# Nanobody substitutions against a bacterial PIN-family putative toxin

Target, a putative toxin component of a toxin-antitoxin system: MKGLGVVLDTNCLVSALIFSSGRLSWLRLSWQRGVIVPVVCGETIRELMRVLAYPKFRLEKKEIESLLGEFLPWARMVKLFVPVDELEFLRDRDDAVFIHLARQAGAEFLVSGDRHLLKLKGLVPEVIILSPSELQNELR

Starting nanobody (VHH): QLQLVESGGGLVQAGGSLRLSCTASGSVDQMGWFRQGPGKEREFVAVIILLIDSTYYVDSVKGRFTISRDNAKNTLYLQMNSLKSEDTAVYYCAAFGDDFSYDFYWGKGTRVTVSS

In silico complex, binder last:
């Protein structure tokens, strides 16, 4: 089964996993059906686990494991090498890991609702950055 | 081309046990078990993710199924205990290769039938 490689930022993943009837629930169906293949690395998985553990979500450890089990079996995991990056504006950004992952994995899209990442559209020539609604339109 | 060969399926009474095996012909990053029951979509059962040394299970099999891997034999196992009729399905081994492709490699499947 072949699908589109997509890097999803942490907020997209959290929204898709926690809110089963929410705005991003279609993302979960998309990876379950193989339409997209989420791309992850150790760093992005650790961030997802850390955010899912925030007290505001009221998730026990076993509930977090269950949510990860709904996601990770469908995801392509890659080992991220420390990149030598010629794009200086990416240096020291908290969200640079998603861009490096998309570049190194050759992902079709990087998907984020975060304005900080969306401002980078067209500035990282090897990475196509979409909002979730733009991805949804691409999948039609 | 990566090939996956499953074995260990069969007919078993409810409450019984089976052990499934899957041998990969080459290097793999992730291996897991999926299943497809009669008239149903294929669903995830269990996965082992070597990069983070973690295992994950669908809720309906937690506590009853155990996934494991023998790296020396390049073989994935699924120990299935306390089987129920709803576990009746064709069980598929699946893997990503270590070539950074987005293709799953699937085995041909092994049938598990759980009688009441």
């Amino acid at each position: 089964m072949k699908g589109l490689g997509v890097v999803l930022d942490t907020n997209c993943l959290v929204s898709a996993l926690i809110f089963s009837s929410g705005r991003l629930s279609w993302l979960r169906l998309s990876w379950q059906r193989g339409v997209i293949v989420p791309v992850v690395c150790g760093e992005t998985i650790r961030e997802l686990m850390r955010v899912l553990a925030y007290p505001k979500f009221r998730l026990e450890k076993k509930e977090i494991e269950s949510l990860l089990g709904e996601f990770l079996p469908w995801a392509r995991m890659v080992k991220l090498f420390v990149p030598v990056d010629e794009l200086e504006f990416l240096r020291d950004r908290d969200d640079a890991v998603f861009i490096h992952l998309a570049r190194q994995a050759g992902a079709e899209f990087l998907v984020s609702g975060d304005r900080h990442l969306l401002k980078l559209k067209g500035l990282v020539p090897e990475v196509i950055i979409l909002s979730p609604s733009e991805l949804q339109n691409e999948l039609r | 081309q990566l090939q996956l060969v499953e074995s260990g399926g069969g007919l078993v009474q409810a409450g019984g046990s089976l052990r499934l095996s899957c041998t990969a012909s080459g290097s793999v990053d992730q291996m897991g078990w999926f299943r497809q029951g009669p008239g149903k979509e294929r669903e995830f059962v269990a996965v082992i993710i070597l990069l983070i040394d973690s295992t994950y299970y669908v809720d309906s099999v937690k506590g009853r199924f155990t996934i494991s891997r023998d790296n020396a034999k390049n073989t994935l196992y699924l120990q299935m205990n306390s089987l129920k009729s709803e576990d009746t399905a064709v069980y598929y081994c699946a893997a990503f290769g270590d070539d950074f492709s987005y293709d799953f490699y699937w085995g041909k499947g092994t049938r598990v039938t759980v009688s009441s």

The site centred on the target's Leu72–Val78 stretch, which runs from helix into strand, and on nearby Val37 and Val39. Hydrophobic binder residues covered this surface, while binder Asp29 formed a salt bridge with target Arg76. Numbering is sequential along each chain and follows no antibody scheme.

All structures and binding effects here were predicted by computation, and none was measured. Each design changed the binder and was compared with the reference, the best design up to that point.

## 1. p.Gln30Met and p.Asp99Ser

Together, p.Gln30Met and p.Asp99Ser were predicted to weaken binding greatly. Gln30 had hydrogen-bonded to the backbone of target Ala75 and Met77, while Asp99 only grazed target Arg76. The variant could not be placed reliably.

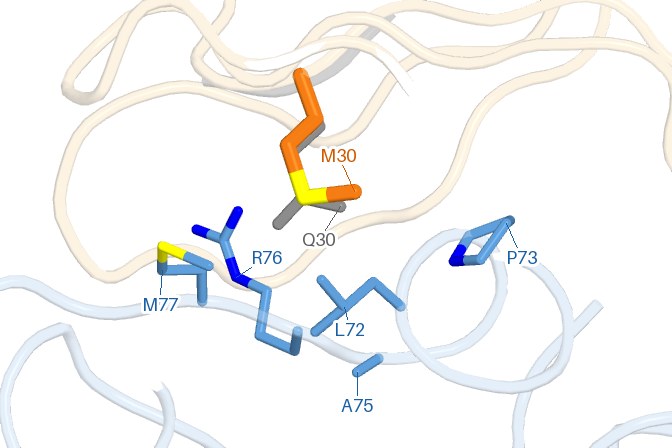
p.Gln30Met overlaid on the reference pose, with the old side chain gray, the new one orange and target residues, including Ala75 and Met77, blue. Only one of the repeated predictions is pictured each time, with dashes for its possible hydrogen bonds; a bond that most other predictions lack is treated as absent in the text.

## 2. p.Phe104Tyr

The substitution p.Phe104Tyr was predicted to be harmless but no improvement, and was not kept. A backbone hydrogen bond with target Met1 gave way to a side-chain bond to the backbone of target Pro73, apparently an even trade.

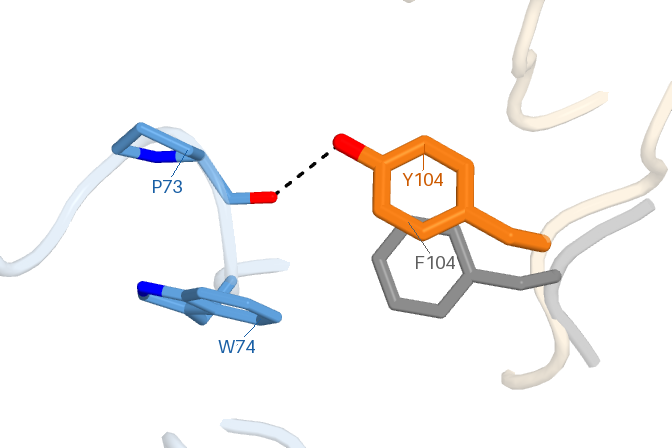
p.Phe104Tyr beside target Pro73 and Trp74.

## 3. p.Ser101Met and p.Phe104Val

The design carrying p.Ser101Met and p.Phe104Val underperformed in silico. Ser101 had brushed target Arg76, and Phe104 had bonded to target Met1. With no dependable new pose, the cause remained unclear.

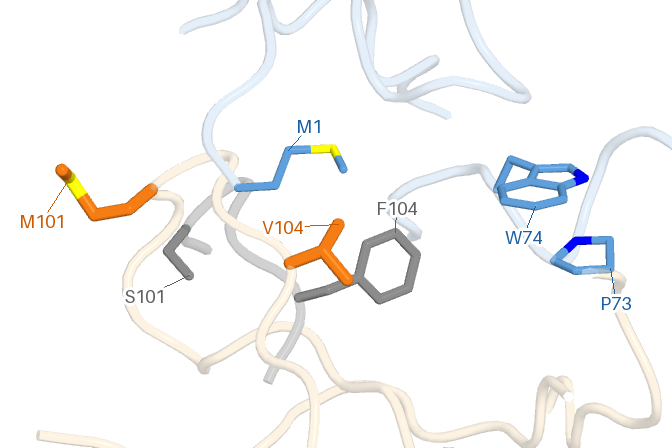
p.Ser101Met and p.Phe104Val with target Met1, Pro73 and Trp74.

## 4. p.Gln30Leu

With p.Gln30Leu alone, the modelled interaction got much weaker. No convincing pose emerged, but leucine lacks the amide that bonded to the backbone of target Ala75 and Met77, suggesting that this position needed a polar group.

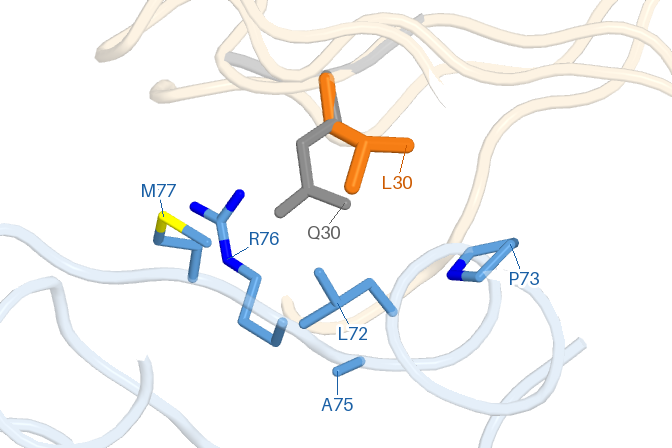
p.Gln30Leu overlaid on the reference pose near target Ala75 and Met77.

## 5. p.Leu51Asp and p.Phe96Gln

Combining p.Leu51Asp with p.Phe96Gln was predicted to destabilize the complex. Leu51 had rested against target Met77, and Phe96 against target Val37, Ala75 and Arg76. Losing hydrophobic coverage may have hurt, although the pose was uncertain and the two effects could not be separated.

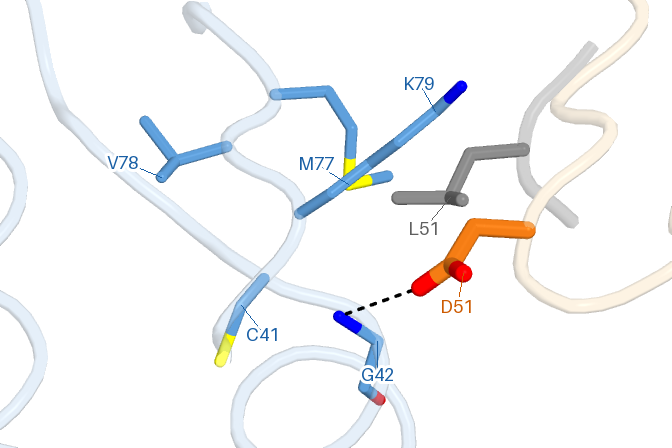
p.Leu51Asp near target Met77, Val78 and Lys79.

## 6. p.Asp103Gly and p.Phe104Tyr

The pair p.Asp103Gly and p.Phe104Tyr was predicted to strengthen binding, and both entered the reference. Asp103 had leaned on target Lys2, whereas Gly103 just reached target Val37. Tyr104 again exchanged the bond with target Met1 for one to target Pro73. Because Tyr104 alone had been neutral, the gain probably depended on Gly103, perhaps through backbone flexibility or removal of charge.

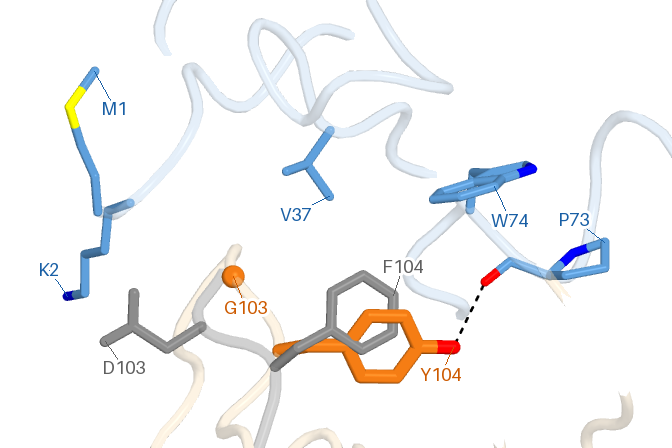
p.Asp103Gly and p.Phe104Tyr with target Lys2, Val37 and Pro73.

## 7. p.Tyr102Phe

The p.Tyr102Phe design outperformed the reference in silico and replaced it. The ring stayed against target Gly5, Val37, Val39, Ala105 and Gly106 and added Ala107, while losing a hydrogen bond to the target's Ala105 backbone. This largely nonpolar patch may not have repaid the cost of stripping water from a hydroxyl.

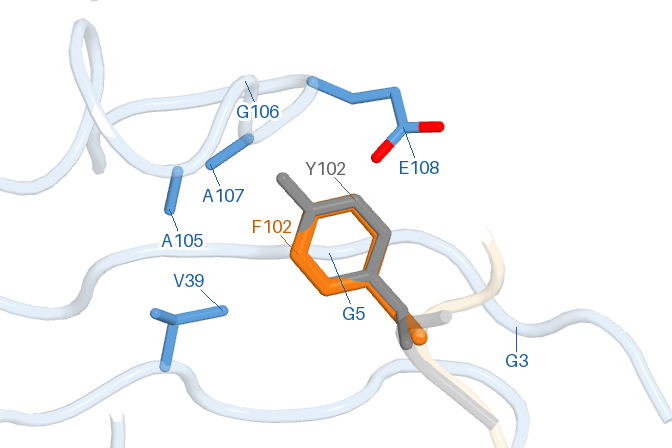
p.Tyr102Phe among target Gly5, Val39, Ala105 and Ala107.

## 8. p.Tyr56Leu

The modelled interaction got stronger with p.Tyr56Leu, which was carried forward. Tyrosine had contacted target Leu72, and leucine reached target Leu68 as well, suggesting that a compact aliphatic group fitted this helical surface better. Binder Lys62 also gained a salt bridge with target Glu65.

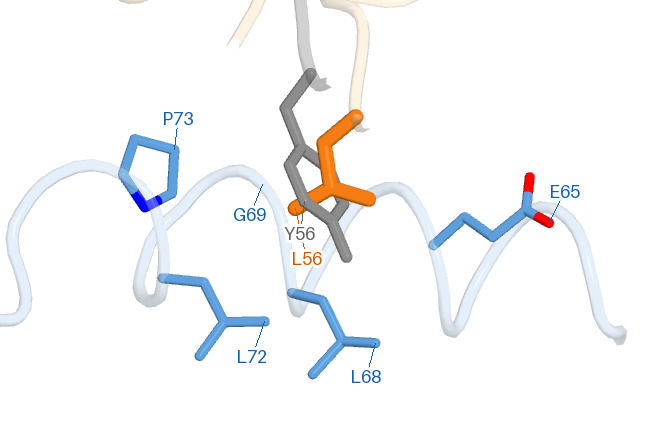
p.Tyr56Leu facing target Glu65, Leu68 and Leu72.

## 9. p.Gln30Trp and p.Ile49Asp

Introducing p.Gln30Trp and p.Ile49Asp was predicted to be very harmful. Gln30 had bonded to target Ala75, and Ile49 had covered target Leu72 and Met77. The new pose was unreliable, but a bulky ring replacing the amide or a charge on nonpolar surface could each have contributed.

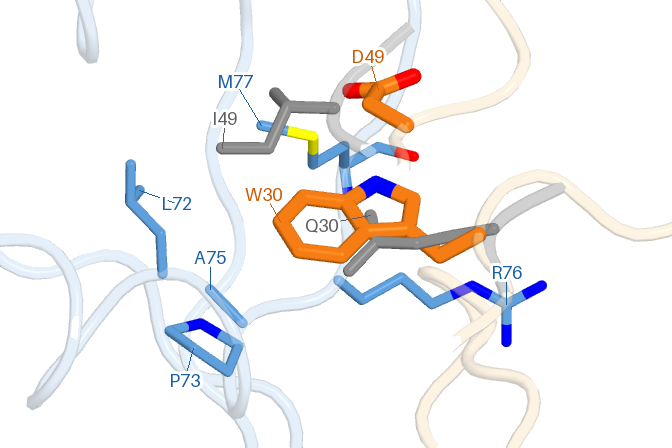
p.Gln30Trp and p.Ile49Asp overlaid on the reference pose near target Leu72, Ala75 and Met77.

## 10. p.Gln30Met

By itself, p.Gln30Met was predicted to weaken binding sharply. Methionine preserved contact with target Met77 but lost the hydrogen bond to the target's Ala75 backbone, and the salt bridge from binder Lys62 also disappeared. As with leucine, similar size seemed unable to replace glutamine's polarity.

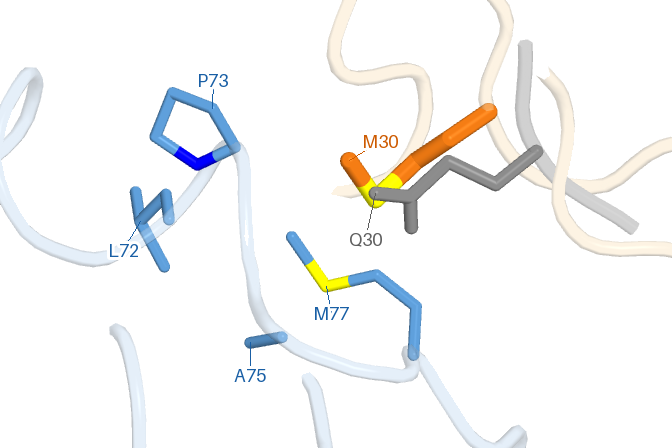
p.Gln30Met beside target Ala75 and Met77.

## 11. p.Leu56Phe and p.Phe102Ser

With p.Leu56Phe and p.Phe102Ser, the design underperformed badly in silico. Phe56 retained contact with target Leu68 and Leu72 and added Gly69. Ser102 made a backbone hydrogen bond to target Arg76 but left the patch around target Val37 and Val39. That lost packing was the likelier cause, though neither substitution was tested alone.

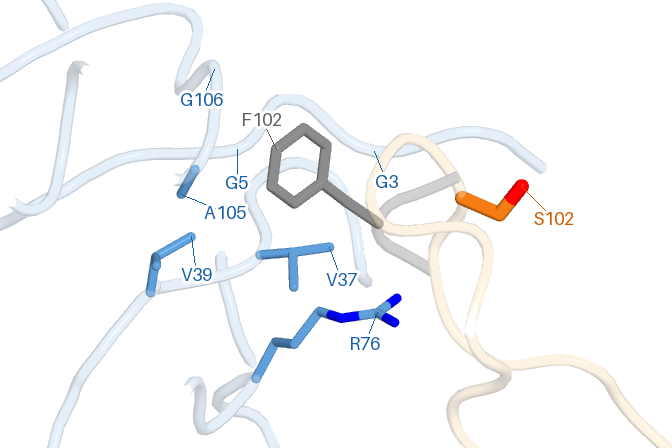
p.Phe102Ser with target Val37, Val39 and Arg76.

## 12. p.Ser101Trp

Predicted binding was essentially unchanged by p.Ser101Trp, so serine stayed. Both residues bonded to target Arg76 through their backbone, which may explain the tolerance. Tryptophan's extra contact with target Lys2 brought no evident benefit.

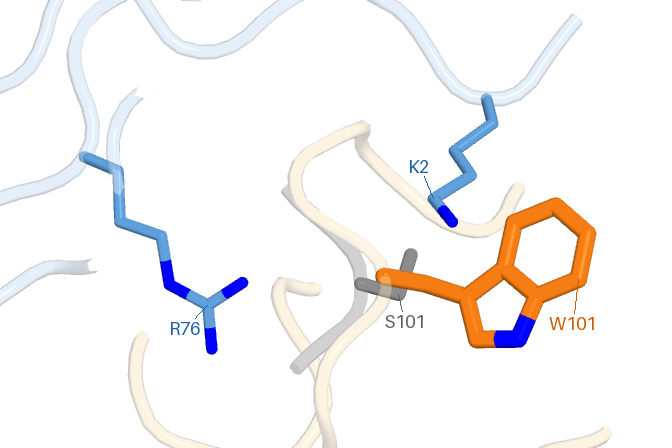
p.Ser101Trp near target Lys2 and Arg76.

## 13. p.Phe96Glu

The p.Phe96Glu design roughly matched the reference in silico and was not adopted. Glutamate gave up packing against target Val37 and Ala75 but gained a salt bridge with target Arg76 and a hydrogen bond to the target's Met77 backbone. These may have offset both the lost packing and the accompanying loss of binder Gln30's bond to target Ala75.

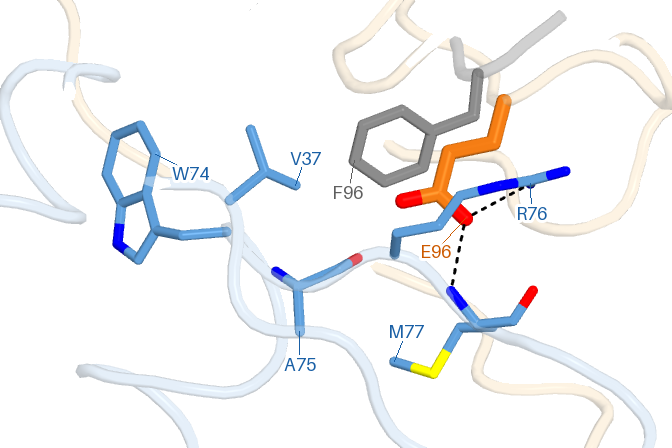
p.Phe96Glu with target Val37, Ala75, Arg76 and Met77.

## 14. p.Gln30Trp and p.Ile49Trp

Pairing p.Gln30Trp with p.Ile49Trp was predicted to destabilize the complex severely. Both original residues had touched target Met77, so two large rings may have crowded that spot. No trustworthy pose was available to confirm this.

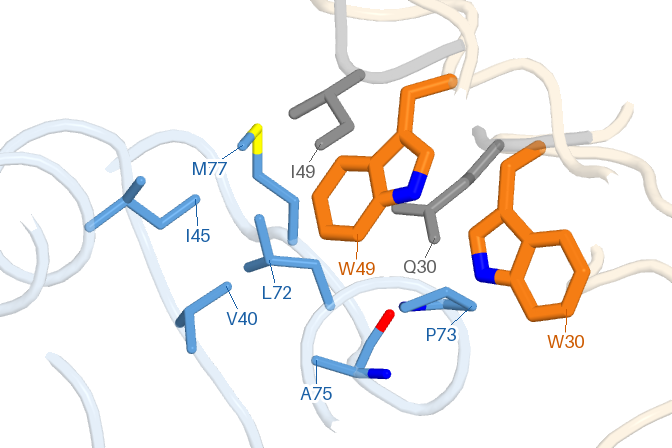
p.Gln30Trp and p.Ile49Trp around target Leu72, Ala75 and Met77.

## 15. p.Leu50Phe and p.Thr55Ile

The substitutions p.Leu50Phe and p.Thr55Ile were jointly predicted to be helpful and joined the reference. Neither position touched the target consistently before or after, and some interactions elsewhere, including binder Lys62's salt bridge, were lost. The contacts did not explain the gain.

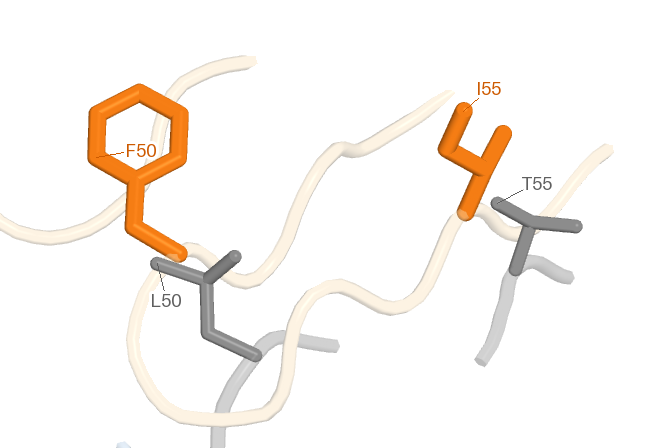
p.Leu50Phe and p.Thr55Ile, with no target residue close enough to draw.

## 16. p.Gly103Ala and p.Tyr105Phe

After p.Gly103Ala and p.Tyr105Phe, the modelled interaction got weaker. The faint contacts of binder position 103 shifted from target Gly3 and Val37 to Met1 and Lys2, while binder position 105 still had no lasting partner. A preference for flexible glycine would fit design 6, but p.Tyr105Phe could also have been responsible.

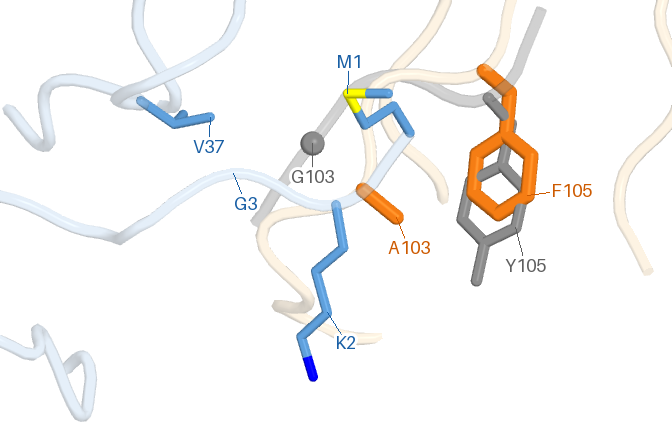
p.Gly103Ala and p.Tyr105Phe with target Met1, Lys2, Gly3 and Val37.

## 17. p.Leu56Asn

The substitution p.Leu56Asn was predicted to weaken binding greatly. Leucine had lain against target Leu72 and Pro73, whereas asparagine held no stable contact. Their similar sizes pointed to lost hydrophobicity as the cause.

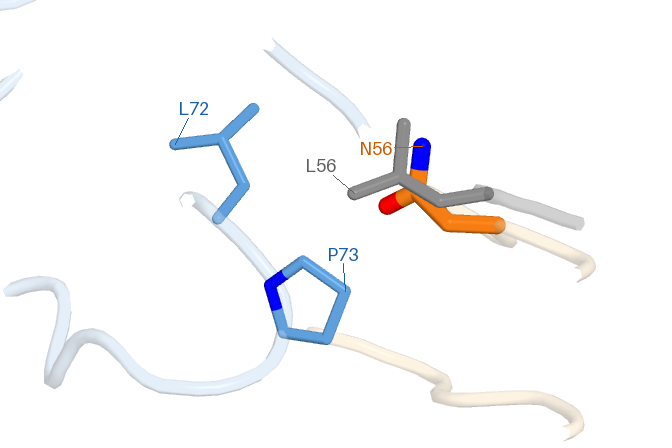
p.Leu56Asn beside target Leu72 and Pro73.

## The resulting design and what the predictions favored

Design 15 was the best overall and far outperformed the starting nanobody in silico, with a confidently predicted interface. It carried p.Leu50Phe, p.Thr55Ile, p.Tyr56Leu, p.Tyr102Phe, p.Asp103Gly and p.Phe104Tyr.

Final sequence: QLQLVESGGGLVQAGGSLRLSCTASGSVDQMGWFRQGPGKEREFVAVIIFLIDSILYVDSVKGRFTISRDNAKNTLYLQMNSLKSEDTAVYYCAAFGDDFSFGYYWGKGTRVTVSS

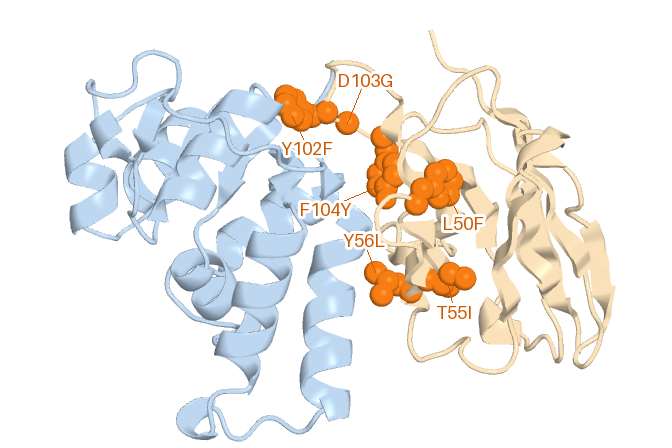
The final complex, with the target pale blue, the binder pale orange and side chains that differ from the start as orange spheres.

The predictions favored hydrophobic coverage of two target surfaces. Against target Leu72 and Pro73, binder position 56 did best with leucine. Against target Val37 and Val39, position 102 did best with phenylalanine. Binder Phe34, Phe44 and Val47 added packing along the helix, while Ile49, Leu51 and Ile52 covered target Met77.

Among polar contacts, the predictions favored keeping binder Gln30 beside the target backbone, and Asp29 remained paired with target Arg76, although it was never varied. Binder Gly103 with Tyr104, and Phe50 with Ile55, were favored as pairs. Position 96 tolerated glutamate, and position 101 tolerated tryptophan.

The clearest changes to avoid in the binder were a hydrophobic replacement for Gln30 and a polar one such as asparagine at 56. Paired substitutions also argued, less directly, against serine at 102 and aspartate at 49 or 51.